User: The target is molybdopterin-guanine dinucleotide biosynthesis protein from Propionibacteriaceae.

Target sequence: MGTFDAIILTGGRSSRMGSPKQRLRYAGATLLHRAYAACTGARALVVAGPLEPDSPAGMRFAPEDPPFGGPVAGIASGLLAIDDPAEWVLVLAVDHPELPAAVPALLGAASGLTDDIDSVLVDHGGRTQTLLGMHRQRSLRRAVQDLDQIRNASVRQLFSPLRTHTIELAGIDLSDVDEPPDADRFGIALPPH

Starting binder: MTEVERLKKVFYEKMEIKKEQFQEYLKEKKLSGKERKKAEEDFEEYMEWAEKVFLKMIKHREQ

The two are predicted to dock like this:
């Protein structure tokens, strides 16, 4: 497998949770730190989201401007911040606590792919997880370039031209954390009001 | 200075830094012939892509 860069997506409002989702703690670390740790070996690592003051030294931030333009705008901002693009880019959202655990399987699957595959995504429970994937960076850049509008574009629109290989993972809860019951399900403590 | 002008200024300053870094890369690696030409073409393609995408991302602010 060639080299890879990483884009971590932290965008989105967290009013229902009382704290930005990337700061929620799961299994001893913030969701952002868990995503960062899963990207070990990335050449460039970019967080498409607001600056976090106590971040690891290798973590660069590329916030959307204006913010809250959706995950496609976050991906575009991350790609713009990568100076020397690697062959592959890993895109990973923080608001799914268990998606980082799928990263080793994605890296492994990408290593054997032929040039006619642009992307590796995860299928779980009959659903494709679109905010965790390995993409040929040149292919993803072209997909972004071909959009008529980047803000508020759907992830489906972005990925439609990409030839995708999916891998199946079982036994992992790949759902997101969006409301307090979700936090309870994962054992995530919410801050007091 | 308008917000659009500020965003463009920052973006184009970053692009000039990338050009400088690329020239240093070419000098350090001592690429020649076909390898140098390929690297220059890939860099130019990336720079053109970045400008096109950046301008799309700020288009709503120009109105």
């Amino acid at each position: 497998m060639g080299t890879f860069d990483a884009i971590i997506l932290t965008g989105g409002r967290s009013s229902r949770m009382g704290s930005p989702k990337q700061r929620l703690r799961y299994a001893g670390a913030t969701l952002l730190h868990r995503a960062y740790a899963a990207c070990t070996g990335a050449r460039a690592l970019v967080v498409a989201g607001p600056l976090e003051p106590d971040s690891p030294a290798g973590m660069r931030f590329a916030p959307e401007d204006p913010p809250f333009g959706g995950p496609v705008a976050g991906i575009a901002s991350g790609l713009l911040a990568i100076d020397d693009p690697a062959e592959w880019v890993l895109v990973l959202a923080v608001d799914h606590p268990e998606l980082p655990a799928a990263v080793p399987a994605l890296l492994g699957a990408a290593s054997g792919l032929t040039d006619d595959i642009d992307s590796v995504l995860v299928d779980h429970g009959g659903r494709t997880q679109t905010l965790l994937g390995m993409h040929r960076q040149r292919s993803l850049r072209r997909a972004v370039q071909d959009l008529d509008q980047i803000r508020n574009a759907s992830v489906r629109q972005l990925f439609s031209p990409l030839r995708t290989h999916t891998i199946e993972l079982a036994g992992i809860d790949l759902s997101d954390v969006d409301e307090p019951p979700d936090a309870d399900r994962f054992g995530i403590a919410l801050p007091p009001h | 200075m308008t917000e659009v002008e500020r965003l463009k200024k920052v973006f184009y300053e970053k692009m000039e830094i990338k050009k400088e870094q690329f020239q240093e890369y070419l000098k350090e690696k001592k690429l020649s012939g076909k390898e140098r030409k390929k690297a220059e073409e890939d860099f130019e393609e990336y720079m053109e892509w970045a400008e096109k995408v950046f301008l799309k991302m700020i288009k709503h602010r120009e109105q």

All structures and binding outcomes here are computed, not measured.

For the first step, does the K18E and R61K variant hold the target more tightly?

Advisor: Seemingly not; its predicted grip loosens sharply, so the starting design remains the reference. Binder Lys18 in helix 1 and Arg61 in helix 2 form salt bridges with target Asp83 and Asp65, respectively. Glu18 may be repelled by Asp83, but the variant has no reliable pose to support that explanation.

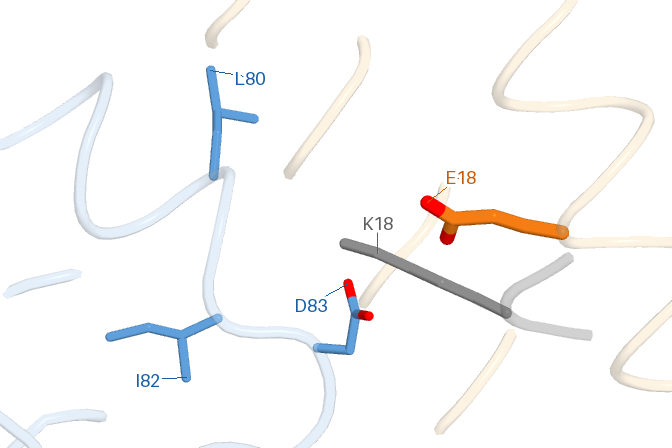
K18E near target Leu80, Ile82 and Asp83, with the old side chain gray, the new one orange and target residues blue. Each close-up shows one of several predicted models, with close polar atoms joined by dashes; some don't hold up in repeat predictions, and the text doesn't count them.

User: Are E45F and W49F favourable for binding?

Advisor: Yes, they are predicted to be favourable, and both enter the reference. In binder helix 2, Glu45 gives up salt bridges with target Arg138 and Arg142, while Phe45 packs against both and Arg141. Arginine's flat charged group and long stem can suit an aromatic ring. Phe49 loses tryptophan's hydrogen bond to the target Arg141 backbone but sits against Leu79, Arg141 and Val144. Either replacement could contribute.

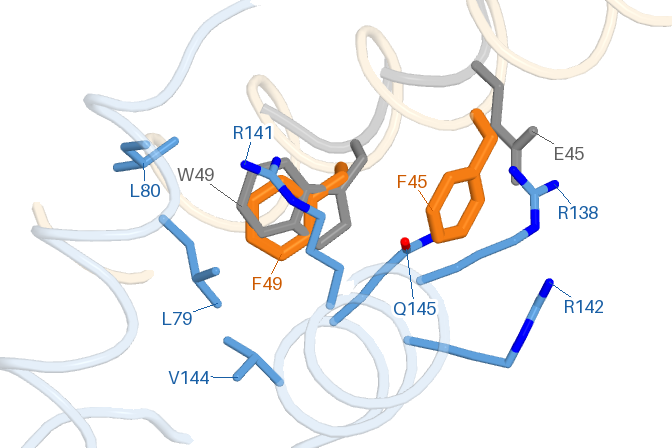
E45F and W49F with target Leu79, Arg138, Arg141, Arg142 and Val144.

User: Is binding preserved with F45E and H60P?

Advisor: No, predicted binding is reduced, and the reference stays. Binder Glu45 regains its salt bridges but no longer packs against target Arg141 or Arg142. Near the end of helix 2, Pro60 loses histidine's contact with target Pro66. Charge pairing may be a poor substitute for the ring's packing, though the two effects are entangled.

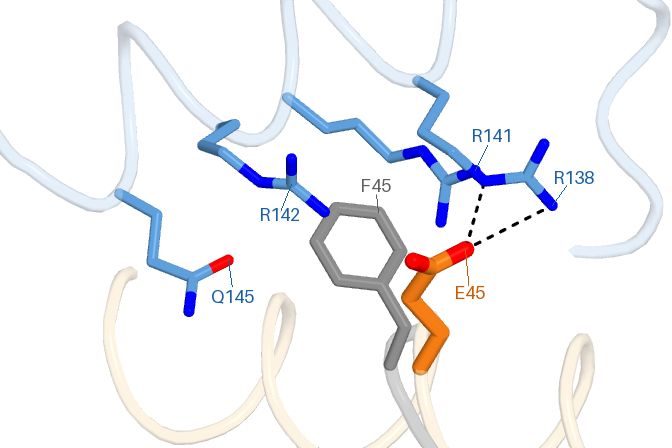
F45E beside target Arg138, Arg141 and Arg142.

User: Do Y46R and V53L tighten the grip?

Advisor: Seemingly not; the modelled grip is far looser, and neither is kept. In binder helix 2, Arg46 hydrogen-bonds to the target Asp83 backbone but lacks tyrosine's contact with Arg141. Leu53 adds target Ala76 to valine's partners, Leu80 and Ile150, yet binder Lys56 and Met57 lose Ile150. The longer leucine may push that stretch of helix away.

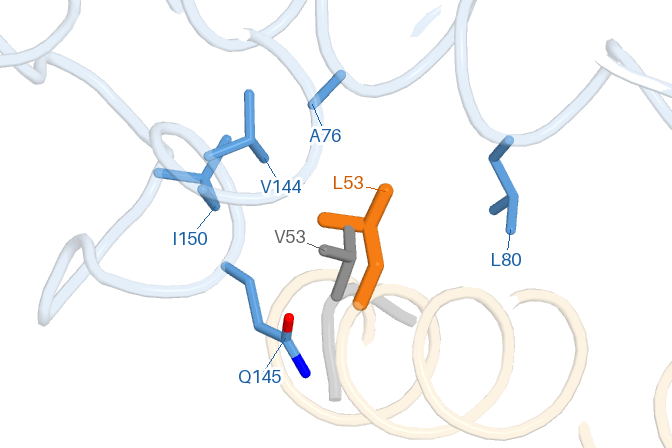
V53L among target Ala76, Leu80 and Ile150.

User: Would V53F with F54A be a favourable step?

Advisor: No, it is predicted to be highly unfavourable and is dropped. Binder Val53 rests on target Leu80 and Ile150, where a ring might be too bulky. Neighbouring Phe54 only grazes Leu80 and could instead support the binder's fold. With no trustworthy pose for the variant, both ideas remain guesses.

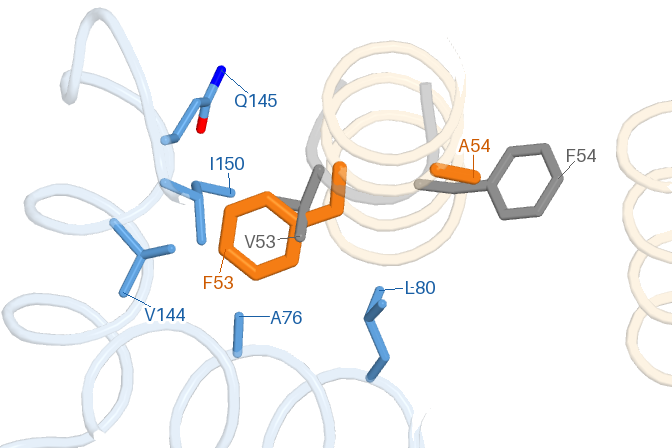
V53F and F54A near target Leu80, Val144 and Ile150.

User: Does binding survive L7K and R61Y?

Advisor: It is preserved and improved in the prediction, making this the new reference. In binder helix 1, Leu7 only brushes target Asp65, whereas Lys7 forms a salt bridge with it. Tyr61 trades arginine's salt bridge for a hydrogen bond to Asp65 and packs on Asp65 and Pro66. The pair seems complementary, with lysine supplying the charge and tyrosine covering the target loop.

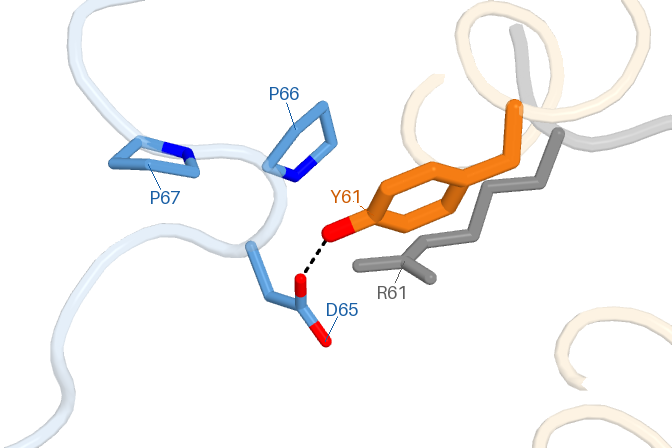
R61Y beside target Asp65, Pro66 and Pro67.

User: Does the Y46T and A50Q variant hold on more tightly?

Advisor: Seemingly not; its predicted grip stays similar, so the reference stands. Binder Thr46 keeps contact with target Pro85 but loses tyrosine's hydrogen bond to Asp83. A helical turn along, Gln50 packs on target Leu80 and hydrogen-bonds to its backbone, where alanine hardly reaches. A loss and a gain may cancel.

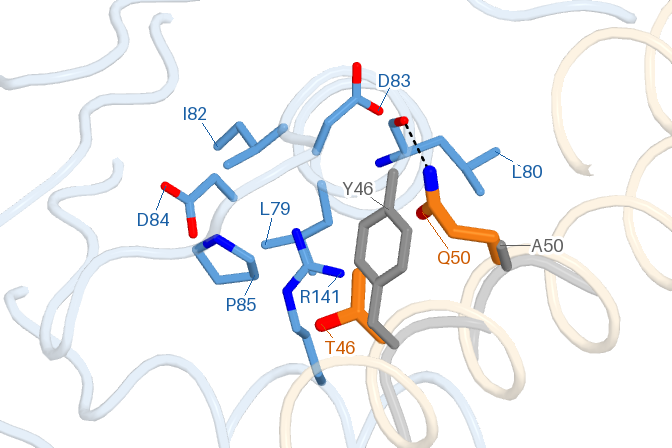
Y46T and A50Q with target Leu80, Asp83 and Pro85.

User: Could you say whether K7N and F45W are favourable?

Advisor: They are strongly unfavourable in the prediction, and neither is retained. Neutral binder Asn7 loses the salt bridge to target Asp65, and binder Glu3 now lies near that like charge. Trp45 gains target Pro85 but leaves Arg142. Poorer charge matching or an oversized ring could explain the drop.

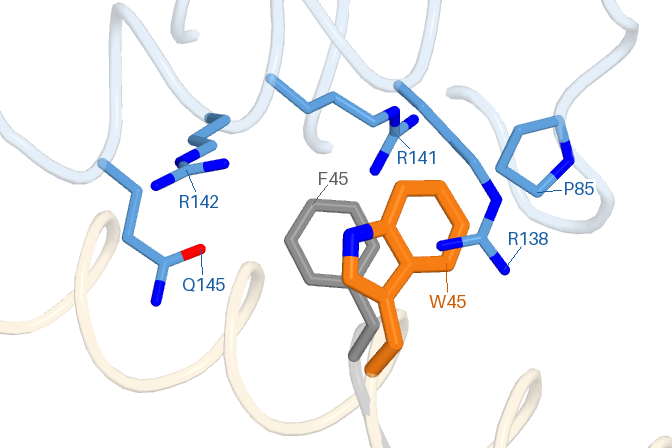
F45W near target Pro85, Arg138, Arg141 and Arg142.

User: Is binding maintained with F45M and E48Q?

Advisor: No, computed binding is reduced, leaving the reference unchanged. Of the target arginines, binder Met45 touches only Arg138, suggesting that a flexible chain covers them less well than a ring. Nearby in helix 2, Gln48 lacks glutamate's hydrogen bond to target Gln145. Binder Tyr46 also shifts away from target Asp83 and Pro85.

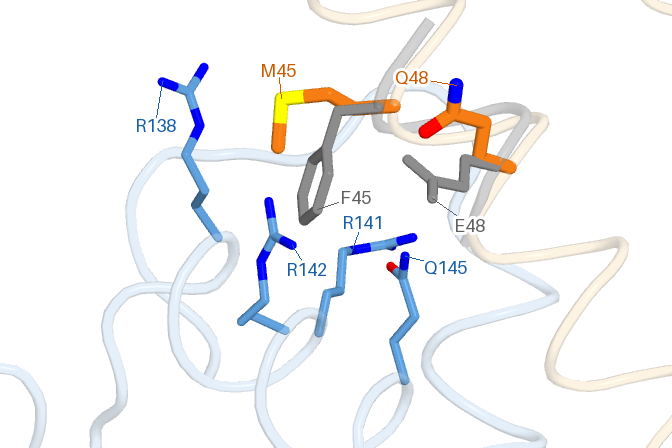
F45M and E48Q with target Arg138, Arg141, Arg142 and Gln145.

User: Do F45I and E48R give a firmer hold?

Advisor: Seemingly not; the predicted hold is much weaker, and both are discarded. Neither binder Ile45 nor Arg48 makes lasting contact with the target, and binder Asp42 loses its salt bridge to target Arg138. Hydrophobicity alone seems insufficient at 45, and extra positive charge may sit badly near this arginine-rich target helix.

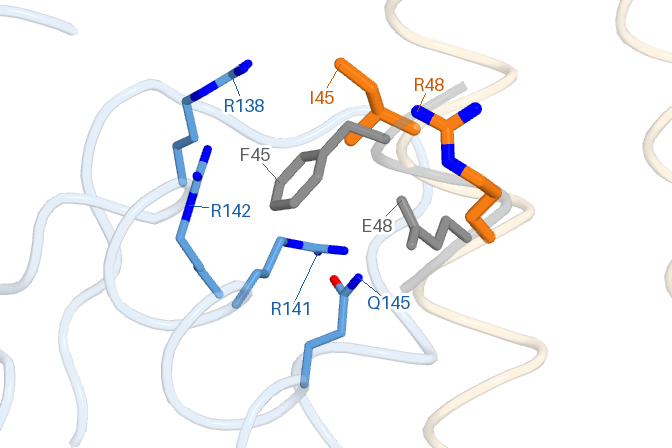
F45I and E48R near target Arg138, Arg141, Arg142 and Gln145.

User: Is the combination of K7P and E48R favourable?

Advisor: No, it is expected to be very unfavourable, so the reference holds. Binder Pro7 forfeits the salt bridge to target Asp65 and, lacking a backbone amide hydrogen, may distort helix 1. Arg48 merely skims target Gln145, where glutamate makes a hydrogen bond.

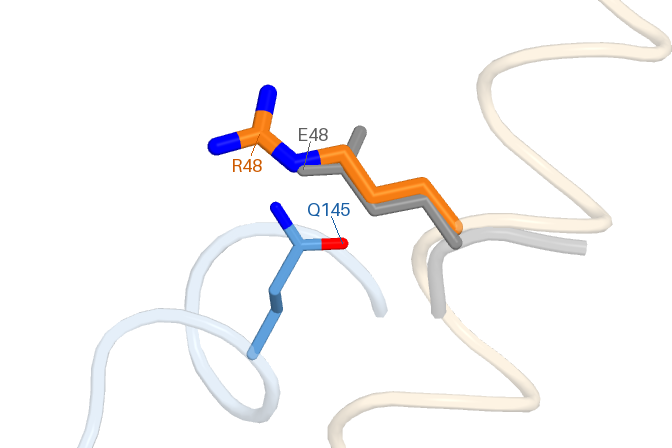
E48R beside target Gln145.

User: Does the F45E and Y46K variant preserve binding?

Advisor: No, modelled binding declines, and this step is set aside. Binder Glu45 pairs with target Arg138 but gives up Arg141 and Arg142. Lys46 still meets target Pro85, yet loses the hydrogen bond to Asp83 and forms no salt bridge in its place. Opposite charges here apparently do not make up for the lost rings.

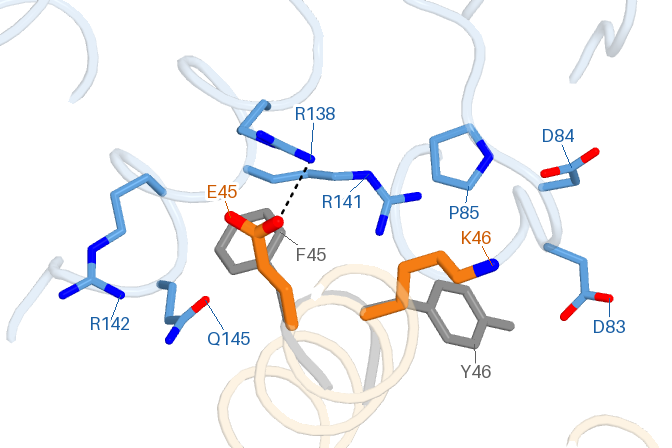
F45E and Y46K with target Asp83, Pro85, Arg138, Arg141 and Arg142.

User: Do E48W and F54M strengthen the grip?

Advisor: Seemingly not; the predicted grip loosens greatly, and the reference stays. The replacements remove binder Glu48, which hydrogen-bonds to target Gln145, and the Phe54 ring at the edge of target Leu80. The variant cannot be placed confidently on the target, so contacts do not reveal the cause.

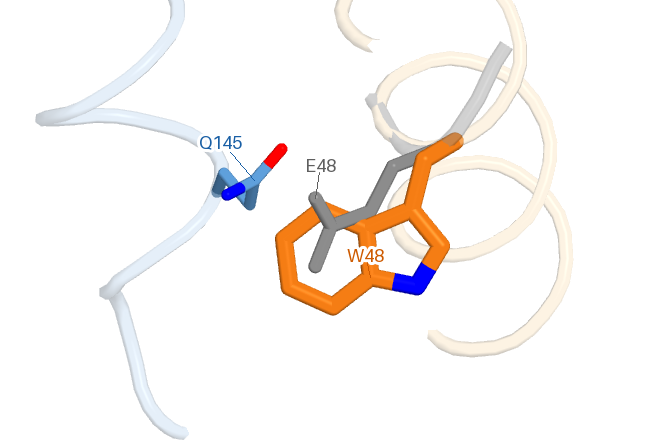
E48W near target Gln145.

User: Would F49W and H60P favour binding?

Advisor: No, the pair is predicted to be unfavourable and is not carried forward. Binder Trp49 restores the hydrogen bond to the target Arg141 backbone but exchanges Val144 for Gln145. Binder Phe45 loses target Arg142, and Tyr46 loses Asp83 and Pro85. Pro60 keeps histidine's target partners, Pro66 and Arg151, hinting that the larger ring at 49 unsettles its neighbours.

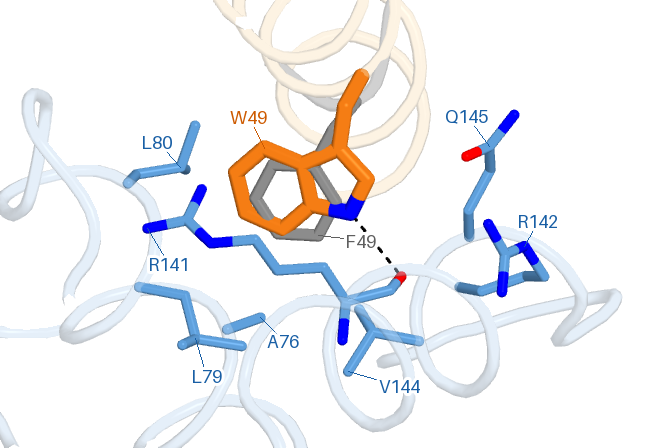
F49W among target Leu79, Leu80, Arg141, Val144 and Gln145.

User: Is binding retained with F49V and F54L?

Advisor: No, predicted binding falls steeply, and neither is adopted. Binder Val49 touches target Arg141 and Gln145 but loses Leu79, Leu80 and Val144, so it is probably too short for that hydrophobic patch. Leu54 loses even phenylalanine's faint contact with target Leu80.

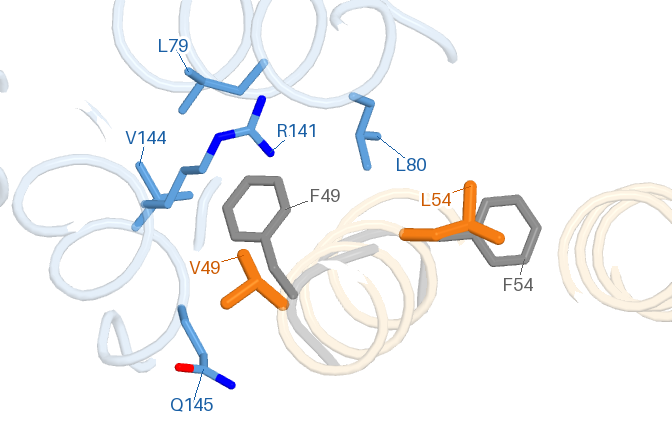
F49V and F54L near target Leu79, Leu80 and Val144.

User: Does the A50Q and H60P variant hold the target more tightly?

Advisor: Seemingly yes; the predicted grip tightens, and this becomes the reference. Binder Gln50 packs on target Leu80 and hydrogen-bonds to both its backbone and Arg141, as an amide can donate and accept. Pro60 keeps target Pro66 but loses Arg151, while binder Lys14 gains a salt bridge to target Asp83. The new contacts point toward glutamine, this time with Tyr46 intact, although this step does not isolate it.

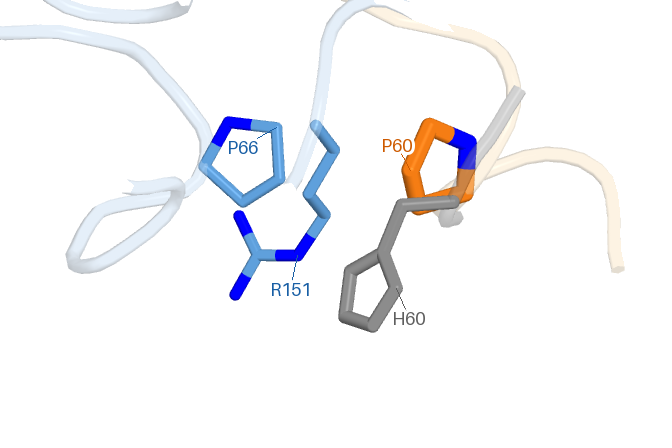
H60P beside target Pro66 and Arg151.

User: Are F54L and K56F favourable replacements?

Advisor: No, they are computed to be unfavourable, and the reference is kept. Binder Leu54, like phenylalanine, scarcely meets target Leu80. Further along helix 2, Phe56 still packs on target Ile150 but cannot make lysine's hydrogen bonds to the backbone of Gln145 and Leu147. Those carbonyls, where a target helix gives way to a loop, probably suit a positively charged donor.

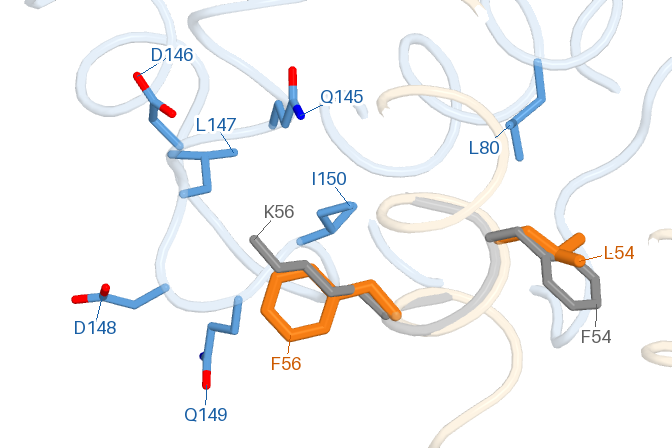
F54L and K56F with target Leu80, Gln145, Leu147 and Ile150.

User: Which design is best overall, and what does this target want?

Advisor: The best carries L7K, E45F, W49F, A50Q, H60P and R61Y. It is predicted to bind far better than the starting design, with a confidently modelled interface.

Final binder: MTEVERKKKVFYEKMEIKKEQFQEYLKEKKLSGKERKKAEEDFEFYMEFQEKVFLKMIKPYEQ

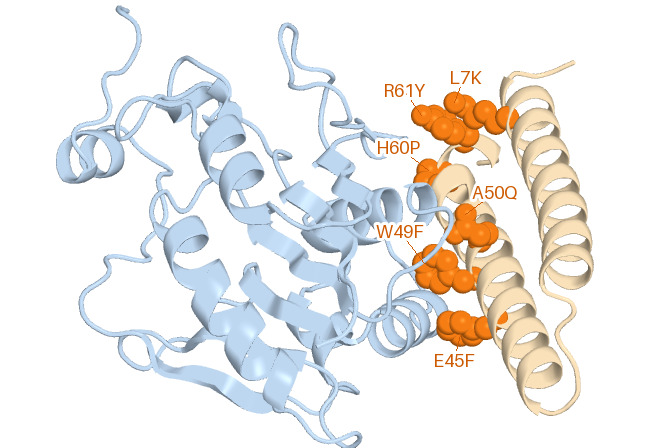
The final complex, with the target pale blue, the binder pale orange and side chains that differ from the start as orange spheres.

Binder helix 2 carries most of the interface. The predictions favor phenylalanine at 45 across target Arg138, Arg141 and Arg142, and at 49 against target Leu79, Leu80 and Val144. A compact valine at 53 suits target Leu80 and Ile150.

Around that centre, they favor polar side chains that reach specific partners: binder Tyr46 by target Asp83 and Pro85, Glu48 at Gln145, Gln50 at Leu80 and Arg141, and Lys56 at the Gln145 and Leu147 backbone. Binder Lys7 and Tyr61 together serve target Asp65, while Lys14 and Lys18 meet Asp83. Pro60 appears in both improved and weakened variants, so its own value is unclear.

Because replacements come in pairs, individual preferences are inferences. With that caution, the predictions argue against enlarging binder position 53, swapping the phenylalanines at 45 and 49 for tryptophan or nonaromatic residues, replacing Glu48 or Phe54, and removing the positive charge at 7, 18 or 56.